# Reviewing a minibinder against a Pyrococcus HTH asnC-type protein

The site on this HTH asnC-type domain-containing protein, from an unclassified Pyrococcus, mixes oily side chains with flexible, positively charged lysines and arginine. A binder has to cover the nonpolar surface while leaving those charges access to water or a polar partner.

Target sequence: MPGIDEIDEIIVRELRKNSRITLTELGKKVGLTASAVKNRIEKLEKLGVIKGYSAVIDHSFFGEFITAIIELELIDPESQDLHKMLVPILKMRNISDVYKKTGEFPLVIKGTFKDVEALNSFLRSLRGHYLKNLIRRVRISIVLENFKEAGITLK

Starting design, a 64-residue minibinder with three helices: DDNDYFDVFARLANKLDSDEFEDAYDEGIAAYLEEKGLEEDDDEFYFSDDFVNFMMDFFEKYLQ

Predicted structure:
């Protein structure tokens, strides 16, 4: 990738392993000052190599005890700009993942919910408001155990 | 139906480019949270009819 050198690759690999590594520690690994590492990280962010940062958390801290995978078969998916229709869902902090995928259920939403009523309220809002007229069928799965998420082994 | 969120939202999406659309949506959320005196720490307001109705009214200024 233009503008990416071997040191940048090492920085990205180290951040993928542990994004809480200090600039000083990372500088020691690549032979640079903390300031020079910071500049490279900012470059990598601007280039889109580093797309963002978040923590993988125990959602029960927020009282969210249900994790659901919601798969949607869409009606006439090319009749609307799907990206724009998804904006509300993408802003919801309890929604951790949204994918467009191959197969008969091309839209997948993963989220965490306080209880079954909260999950049902979300589903009603999708069907009645946010994705009204776009949903043909919904398939819902409840996650029973989470072993690994976003590269982090949890069990 | 003038109260149909999907129809209002779809018309807005057709009128604005992607950056403008997302900015308008962010402005609507900020206005809602300010009016209700809410913080951005609980996303259940997205599921409420109150929020949906607020956003429909907010978007009308872009659909003139």
């Amino acid at each position: 990738m233009p503008g990416i050198d071997e040191i940048d690759e090492i920085i990205v690999r180290e951040l993928r392993k542990n994004s809480r590594i200090t600039l000083t520690e990372l500088g020691k690994k690549v032979g640079l000052t903390a300031s020079a590492v910071k500049n490279r990280i900012e470059k990598l962010e601007k280039l889109g190599v580093i797309k963002g940062y978040s923590a993988v958390i125990d959602h029960s801290f927020f009282g969210e005890f249900i994790t659901a995978i919601i798969e949607l078969e869409l009606i006439d998916p090319e009749s609307q700009d799907l990206h724009k229709m998804l904006v509300p869902i993408l802003k919801m902090r309890n929604i951790s993942d949204v994918y467009k995928k191959t197969g008969e259920f091309p839209l997948v939403i993963k989220g965490t919910f306080k209880d079954v009523e909260a999950l049902n309220s979300f589903l009603r809002s999708l069907r009645g408001h946010y994705l009204k007229n776009l949903i043909r069928r919904v398939r819902i799965s409840i996650v029973l155990e989470n072993f690994k998420e976003a590269g982090i082994t949890l069990k | 139906d003038d109260n149909d969120y999907f129809d209002v939202f779809a018309r807005l999406a057709n009128k604005l480019d992607s950056d403008e659309f997302e900015d308008a949506y962010d402005e609507g959320i900020a206005a809602y949270l300010e009016e209700k005196g809410l913080e951005e720490d609980d996303d259940e307001f997205y599921f409420s009819d109150d929020f949906v109705n607020f956003m429909m009214d907010f978007f009308e200024k872009y659909l003139q």

Every structure and binding outcome described here comes from computational prediction, and none is measured. Each round makes one or more swaps in the binder and is compared with the working design, the best one so far.

## Helix 2 and the long loop

Round 1 swaps Tyr25 to Val, Glu40 to Asp, Asp43 to Ala and Phe47 to Pro, and the binder is predicted to bind far worse. The variant has no reliable pose, so only the old contacts can be read. Tyr25 lies against the target's Val87, Pro88 and Lys91, Phe47 covers its Met92, Ser121 and Phe122, and both acids engage its Arg93. Losing two rings at once plausibly strips too much nonpolar contact, though no single swap can be blamed.

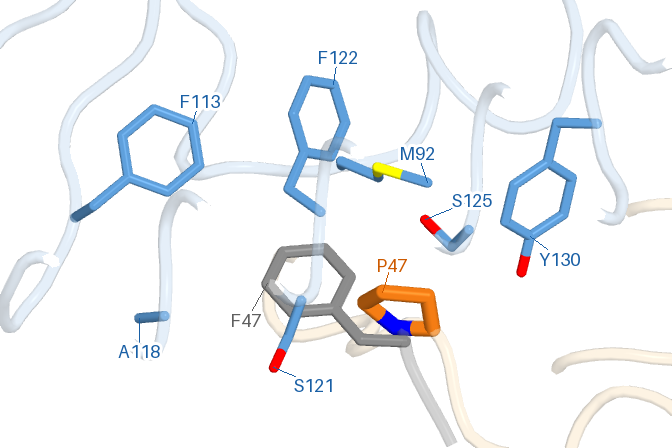
Phe47 to Pro, overlaid on the working design's pose near the target's Met92, Ser121 and Phe122, with the old side chain gray, the new one orange and target residues blue. The close-ups each come from a single predicted structure, whose polar contacts are dashed; only those that persist from model to model count as bonds in the text.

Round 2, with Asp17 to Asn and Glu40 to Gln, gives about the same predicted binding. Position 17 only grazes the target's Lys84 either way. Gln40 gives up the salt bridge to the target's Arg93 but keeps its backbone hydrogen bond, so that charge pair appears dispensable. The starting design stays in place.

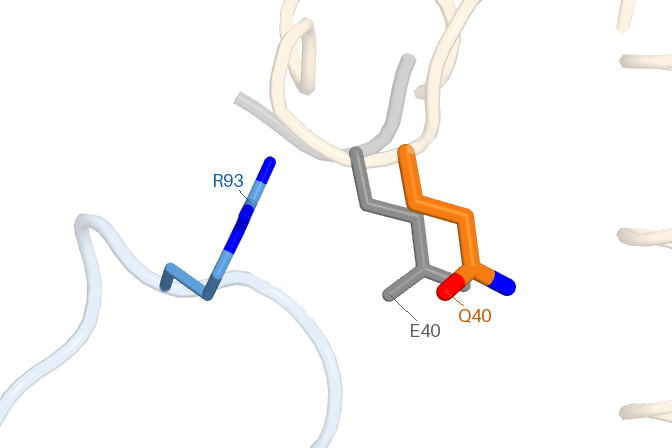
Glu40 to Gln beside the target's Arg93.

If round 3's Leu16 to Trp, Phe21 to Arg, Tyr25 to Asp and Phe47 to Ile go ahead, the working design is expected to remain by far the better binder. Again no dependable pose emerges. Phe21 and Tyr25 normally cover the target's Val87 between them, and charges would be costly to bury there. The backbone bond from Leu16 to the target's Lys84 and the packing at position 47 may also suffer.

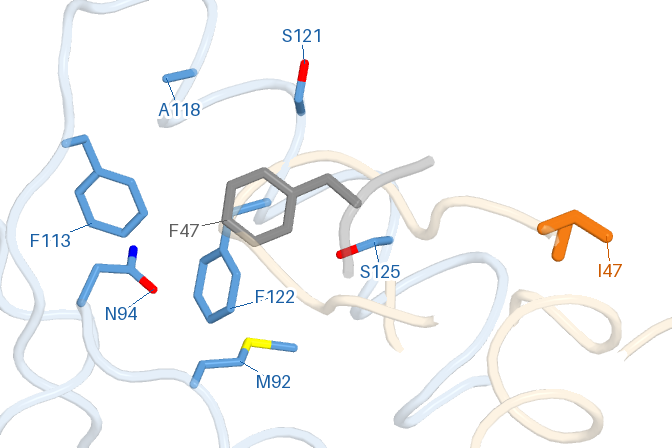
Phe47 to Ile, overlaid on the working design's pose near the target's Met92, Ser121 and Phe122.

## Around the target's His129 and Tyr130

What Tyr5 to Phe and Tyr46 to Asp do to predicted binding in round 4 is leave it about as it is. Phe5 rests on the target's His129 and Tyr130 just as the tyrosine does, suggesting that the hydroxyl adds little. Asp46 loses contact with the target's Lys91 but still touches Met92 and keeps the backbone hydrogen bond to Tyr130, which needs no ring. Neither swap is kept here.

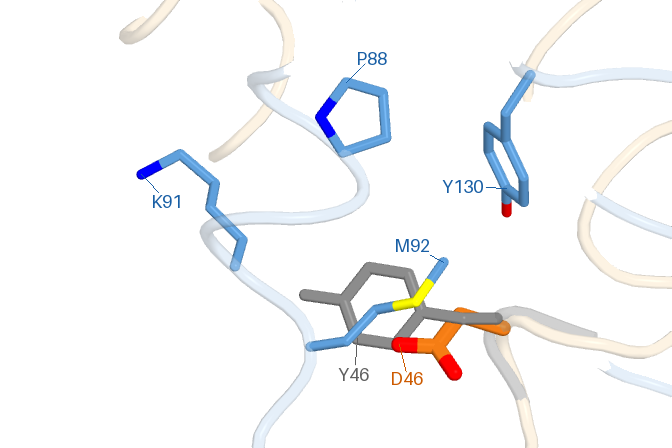
Tyr46 to Asp near the target's Lys91, Met92 and Tyr130.

Round 5 swaps Val52 to Phe, which improves predicted binding. The valine in helix 3 reaches only the target's His129, whereas the phenylalanine meets Tyr130 as well. A broad ring probably covers these two aromatic side chains more fully, enough to outweigh several loop contacts lost by the binder's Asp43. Phe52 joins the working design.

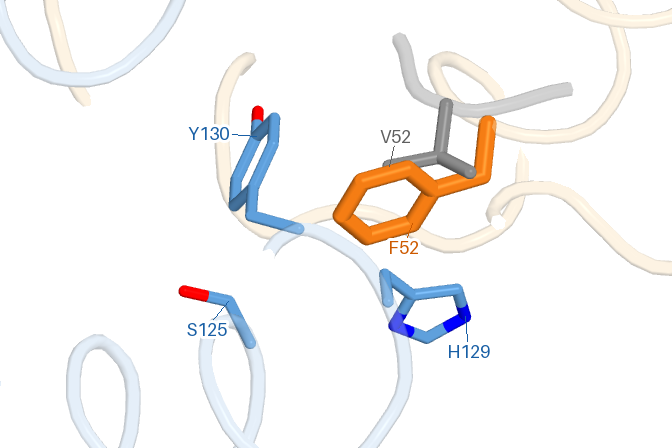
Val52 to Phe beside the target's Ser125, His129 and Tyr130.

## Helices 1 and 2 and the loop contacts

Round 6 pairs Tyr5 to Phe with Ser18 to Tyr, and this variant is predicted to bind better. Ser18, early in helix 2, hardly reaches the target's Lys84. Tyr18 lies across the target's His83, Lys84 and Val87 and hydrogen-bonds to His83, while position 5 keeps the same partners. The new contacts point toward Tyr18, but the swap is not tested alone. Both are carried forward.

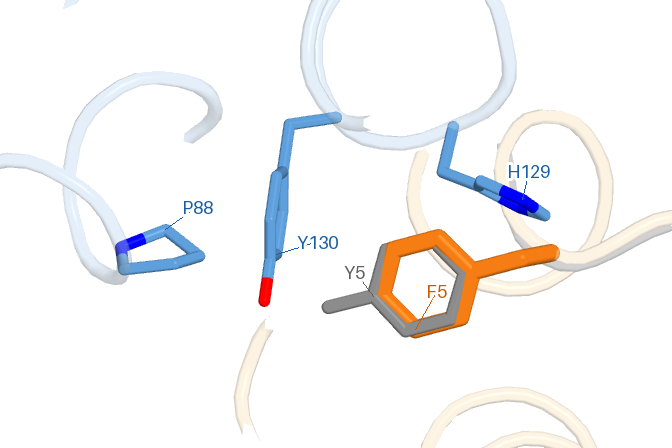
Tyr5 to Phe near the target's Pro88, His129 and Tyr130.

With Glu39 to Ser, Asp41 to Glu, Tyr46 to Asp and Phe47 to Leu in round 7, the working design is outperformed in the prediction. The longer Glu41 forms a salt bridge with the target's Arg93, which Asp41 only brushes, and the binder's Asp43 gains one with the target's Lys114. Asp46 keeps the backbone bond to the target's Tyr130, and Leu47 holds its Ser121 and Phe122, though both let go of Met92. Position 39 has no lasting contact either way. Better charge pairing may explain the gain, which belongs to the set, and all four swaps are kept.

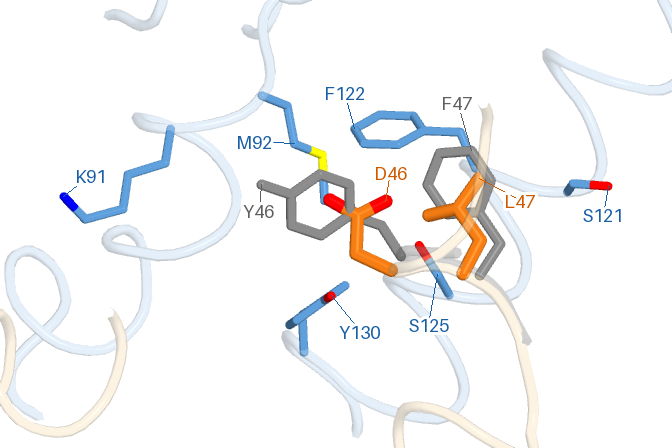
Phe47 to Leu and Tyr46 to Asp near the target's Met92, Ser121, Phe122 and Tyr130.

In round 8, Phe5 to Tyr, Tyr18 to Trp, Glu41 to Pro and Leu47 to Thr together weaken predicted binding. Trp18 covers the same target residues but loses the hydrogen bond to His83. Pro41 trades the salt bridge to the target's Arg93 for a backbone bond, although the binder's Asp43 switches from Lys114 to Arg93. The small, polar Thr47 no longer reaches the target's Phe122, while position 5 keeps its partners. Any of these losses could contribute, and the set is dropped.

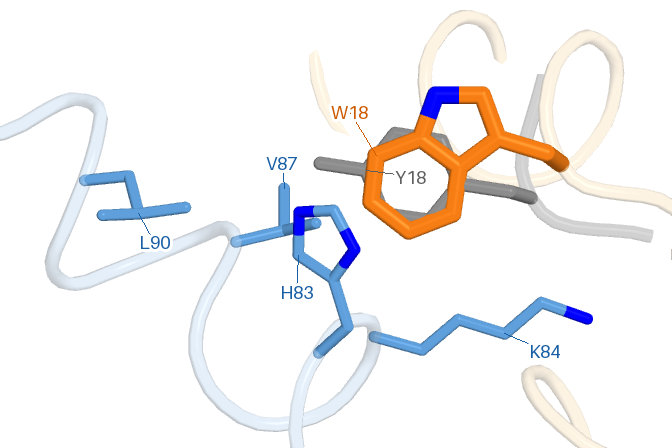
Tyr18 to Trp beside the target's His83, Lys84 and Val87.

Round 9 swaps Phe6 to Trp, Tyr18 to Ser, Asp46 to Phe and Phe52 to Tyr, making the modelled binding far worse. Ser18 abandons the tyrosine's packing and its bond to the target's His83, and Tyr52 loses the target's Ser125. Yet Trp6 adds contact with the target's Gln80, and Phe46 with its Lys91 and Met92. Touching more residues does not guarantee a better fit, and the contacts do not fully explain so large a drop. Nothing is kept.

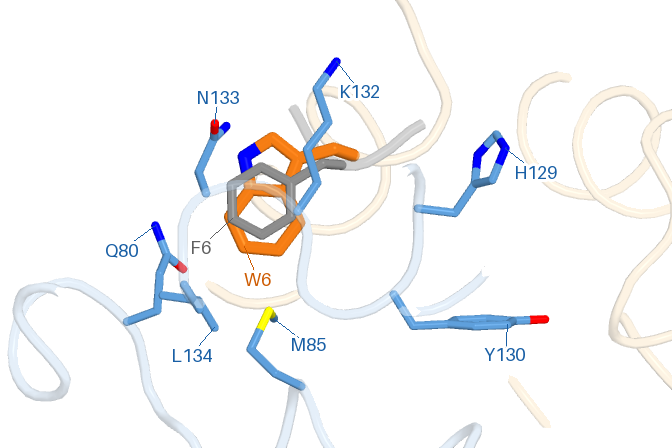
Phe6 to Trp near the target's Gln80, Met85, Lys132, Asn133 and Leu134.

The round 10 variant, with Asp17 to Asn, Tyr25 to Glu, Leu47 to Ile and Phe52 to Tyr, is predicted to bind far worse. It has no trustworthy pose. Glu25 puts a charge where a ring covered the target's Val87 and Pro88, and Ile47 and Tyr52 alter packing near its Phe122 and Tyr130. Valine, aspartate and glutamate at position 25 all coincide with loss of the pose, but position 47 changes each time too, so Tyr25's importance remains an inference.

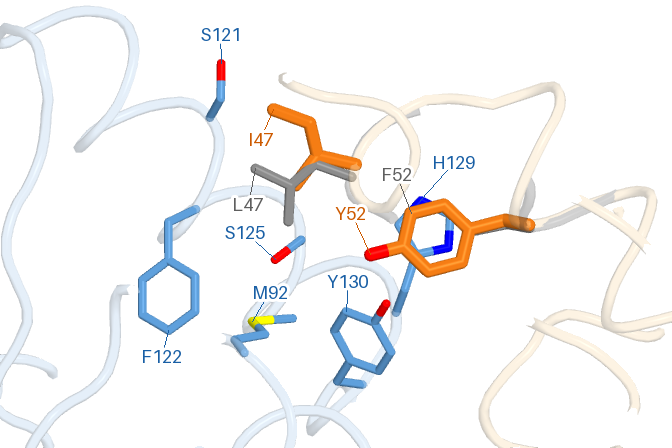
Leu47 to Ile and Phe52 to Tyr, overlaid on the working design's pose near the target's Phe122, Ser125, His129 and Tyr130.

## Positions along the three helices

If Ala31 to Glu goes ahead in round 11, the working design is matched in predicted binding. Neither side chain at this helix 2 position has a stable target contact, so the new charge has no evident partner. The binder's Glu40 loses its backbone bond to the target's Arg93 at no apparent cost. Ala31 stays.

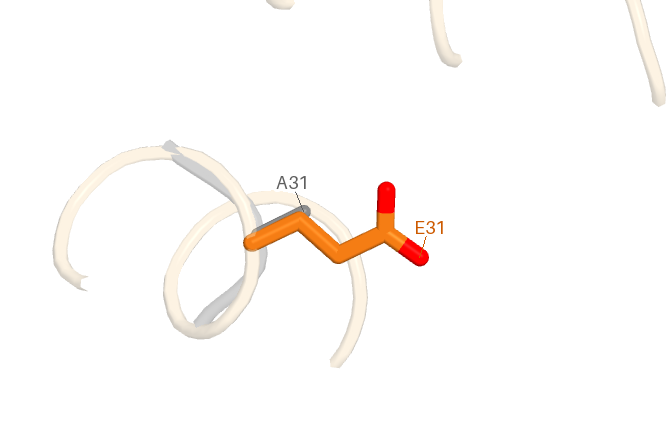
Ala31 to Glu, with no target residue close enough to draw.

Round 12 swaps Phe6 to Thr, and the effect is to weaken predicted binding. Phe6, in helix 1, sits against the target's Met85 and the stretch from Leu131 to Leu134. Threonine retains only Lys132 from that group and adds a hydrogen bond to the backbone of the target's His129. That polar bond apparently cannot replace the ring's fit against a largely nonpolar surface, so Phe6 stays.

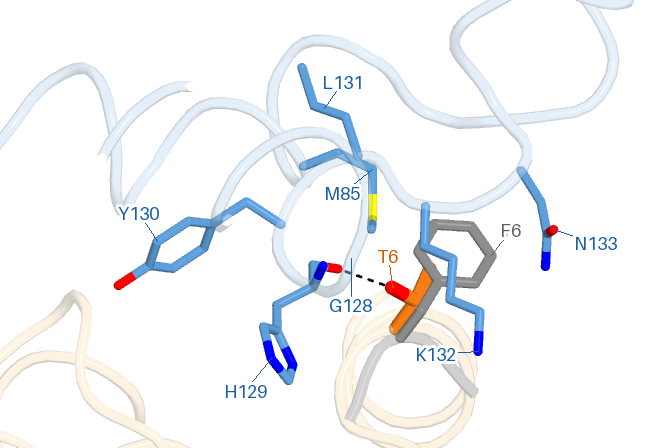
Phe6 to Thr near the target's Met85, His129, Leu131 and Lys132.

Round 13's Asp49 to Glu makes no real difference to predicted binding. The extra methylene lets this helix 3 acid hydrogen-bond to the target's His129, which the aspartate only skims. Such a bond may merely replace one to water, and the swap is not kept.

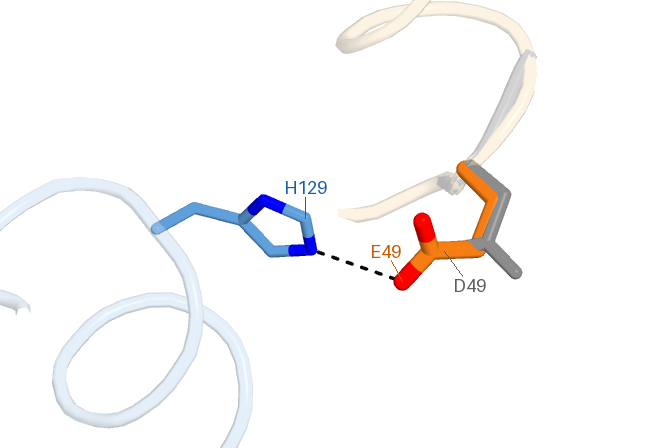
Asp49 to Glu beside the target's His129.

## The long loop and its flanks

Round 14 combines Glu44 to Leu with Phe45 to Gln, and the variant is expected to bind worse. Leu44 loses the glutamate's faint contact with the target's Ala118 and Ser121, while Gln45 newly touches its Met92 and hydrogen-bonds to Asn94. However, the binder's Asp43 loses its salt bridge to the target's Lys114, and Asp46 its backbone bond to Tyr130. Phe45 has no steady target contact, so the original pair may matter by shaping the loop. Both original residues stay.

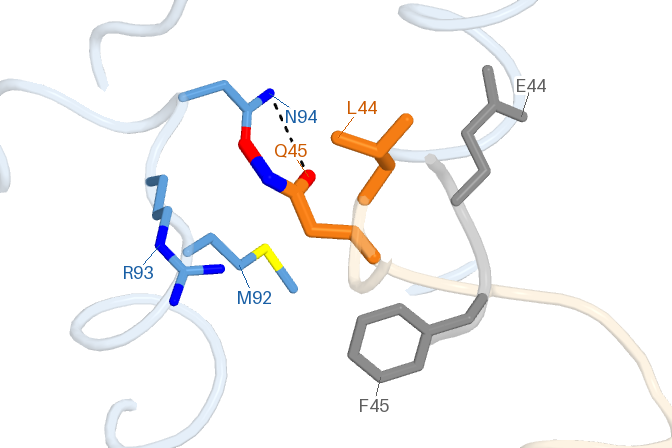
Phe45 to Gln and Glu44 to Leu, with the old binder overlaid on the new pose near the target's Met92, Arg93 and Asn94.

With Asp17 to Ser and Asp49 to Glu in round 15, the variant and the working design are predicted to bind about equally. Ser17 stays at the fringe of the target's Lys84, and Glu49 again bonds to its His129. Neither contact seems to carry much weight, and neither swap is adopted.

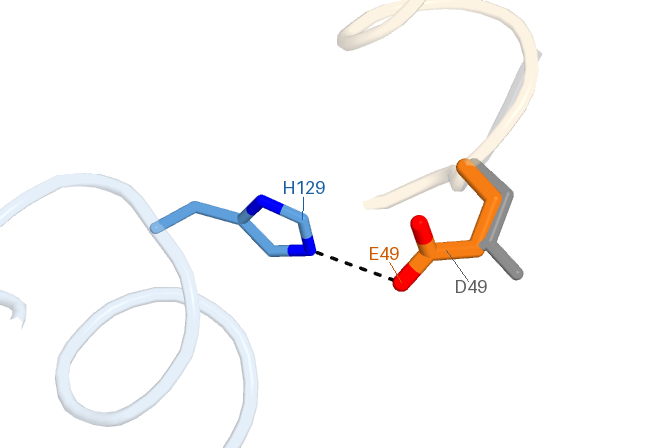
Asp49 to Glu near the target's His129.

## Side chains on the binder's helices

Round 16 swaps Met56 to Arg, leaving predicted binding about as it is. This helix 3 position makes no consistent contact with the target in either form, which probably explains why a charge is tolerated. Met56 remains.

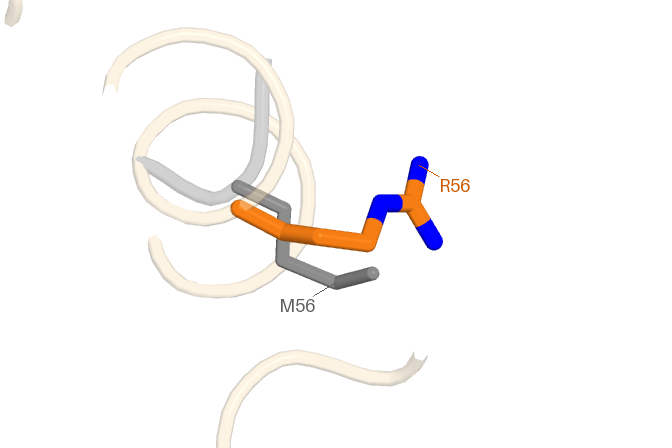
Met56 to Arg, with no target residue near enough to show.

In round 17, Glu35 to Lys has the binder binding no differently in the prediction. Neither residue at this helix 2 position engages the target, so the charge reversal seems too remote to matter. Glu35 is retained.

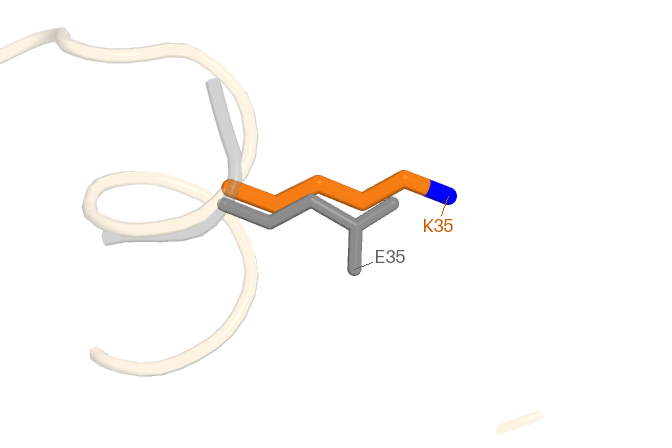
Glu35 to Lys, with no target residue within drawing range.

Round 18 brings Phe6 to Gly, Asp17 to Ser, Leu47 to Gly and Asp50 to Glu, and the variant is predicted to bind worse. The glycines give up packing on the target's Met85, Leu131, Leu134 and Phe122, and the binder's Asp46 loses its backbone bond to Tyr130. Positions 17 and 50 remain peripheral. A new salt bridge from the binder's Asp7 to the target's Lys132 apparently cannot compensate, consistent with round 12. The set is dropped.

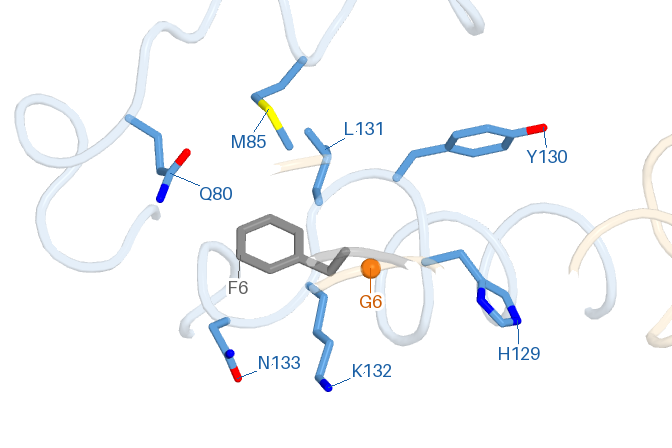
Phe6 to Gly near the target's Met85, Leu131, Lys132 and Asn133.

## What the target asks of a binder

The best design overall comes from round 7 and carries Tyr5 to Phe, Ser18 to Tyr, Glu39 to Ser, Asp41 to Glu, Tyr46 to Asp, Phe47 to Leu and Val52 to Phe. It is predicted to bind far better than the start, with a confidently modelled interface.

Its sequence: DDNDFFDVFARLANKLDYDEFEDAYDEGIAAYLEEKGLSEEDDEFDLSDDFFNFMMDFFEKYLQ

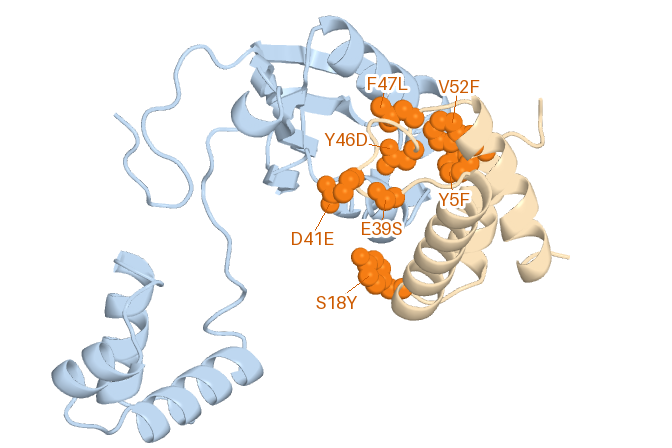
The whole final complex, with the target pale blue, the binder pale orange and side chains that differ from the start as orange spheres.

The predictions favor broad aromatic coverage. The clearest evidence, from single swaps, is for the binder's Phe6 against the target's Met85 and Leu131 to Leu134, and for Phe52 against its His129 and Tyr130. Position 5 accepts phenylalanine or tyrosine. With less direct evidence, the models favor keeping the binder's Phe9, Phe21 and Tyr25 over the target's Met85, Val87 and Pro88, and a tyrosine at position 18 that both packs and hydrogen-bonds to the target's His83. Position 47 suits leucine or phenylalanine against the target's Phe122.

Around these, the favored design pairs binder acids with target bases: Asp4 with Lys132, Glu22 and Asp26 with Lys91, Glu41 with Arg93, and Asp43 with Lys114. Binder positions 17, 31, 35, 49 and 56 show little effect from the swaps tried. The predictions argue against shrinking Phe6 and, more tentatively, against small or charged replacements for the helix 2 rings, small or beta-branched residues at position 47, and replacing Glu44 and Phe45 together.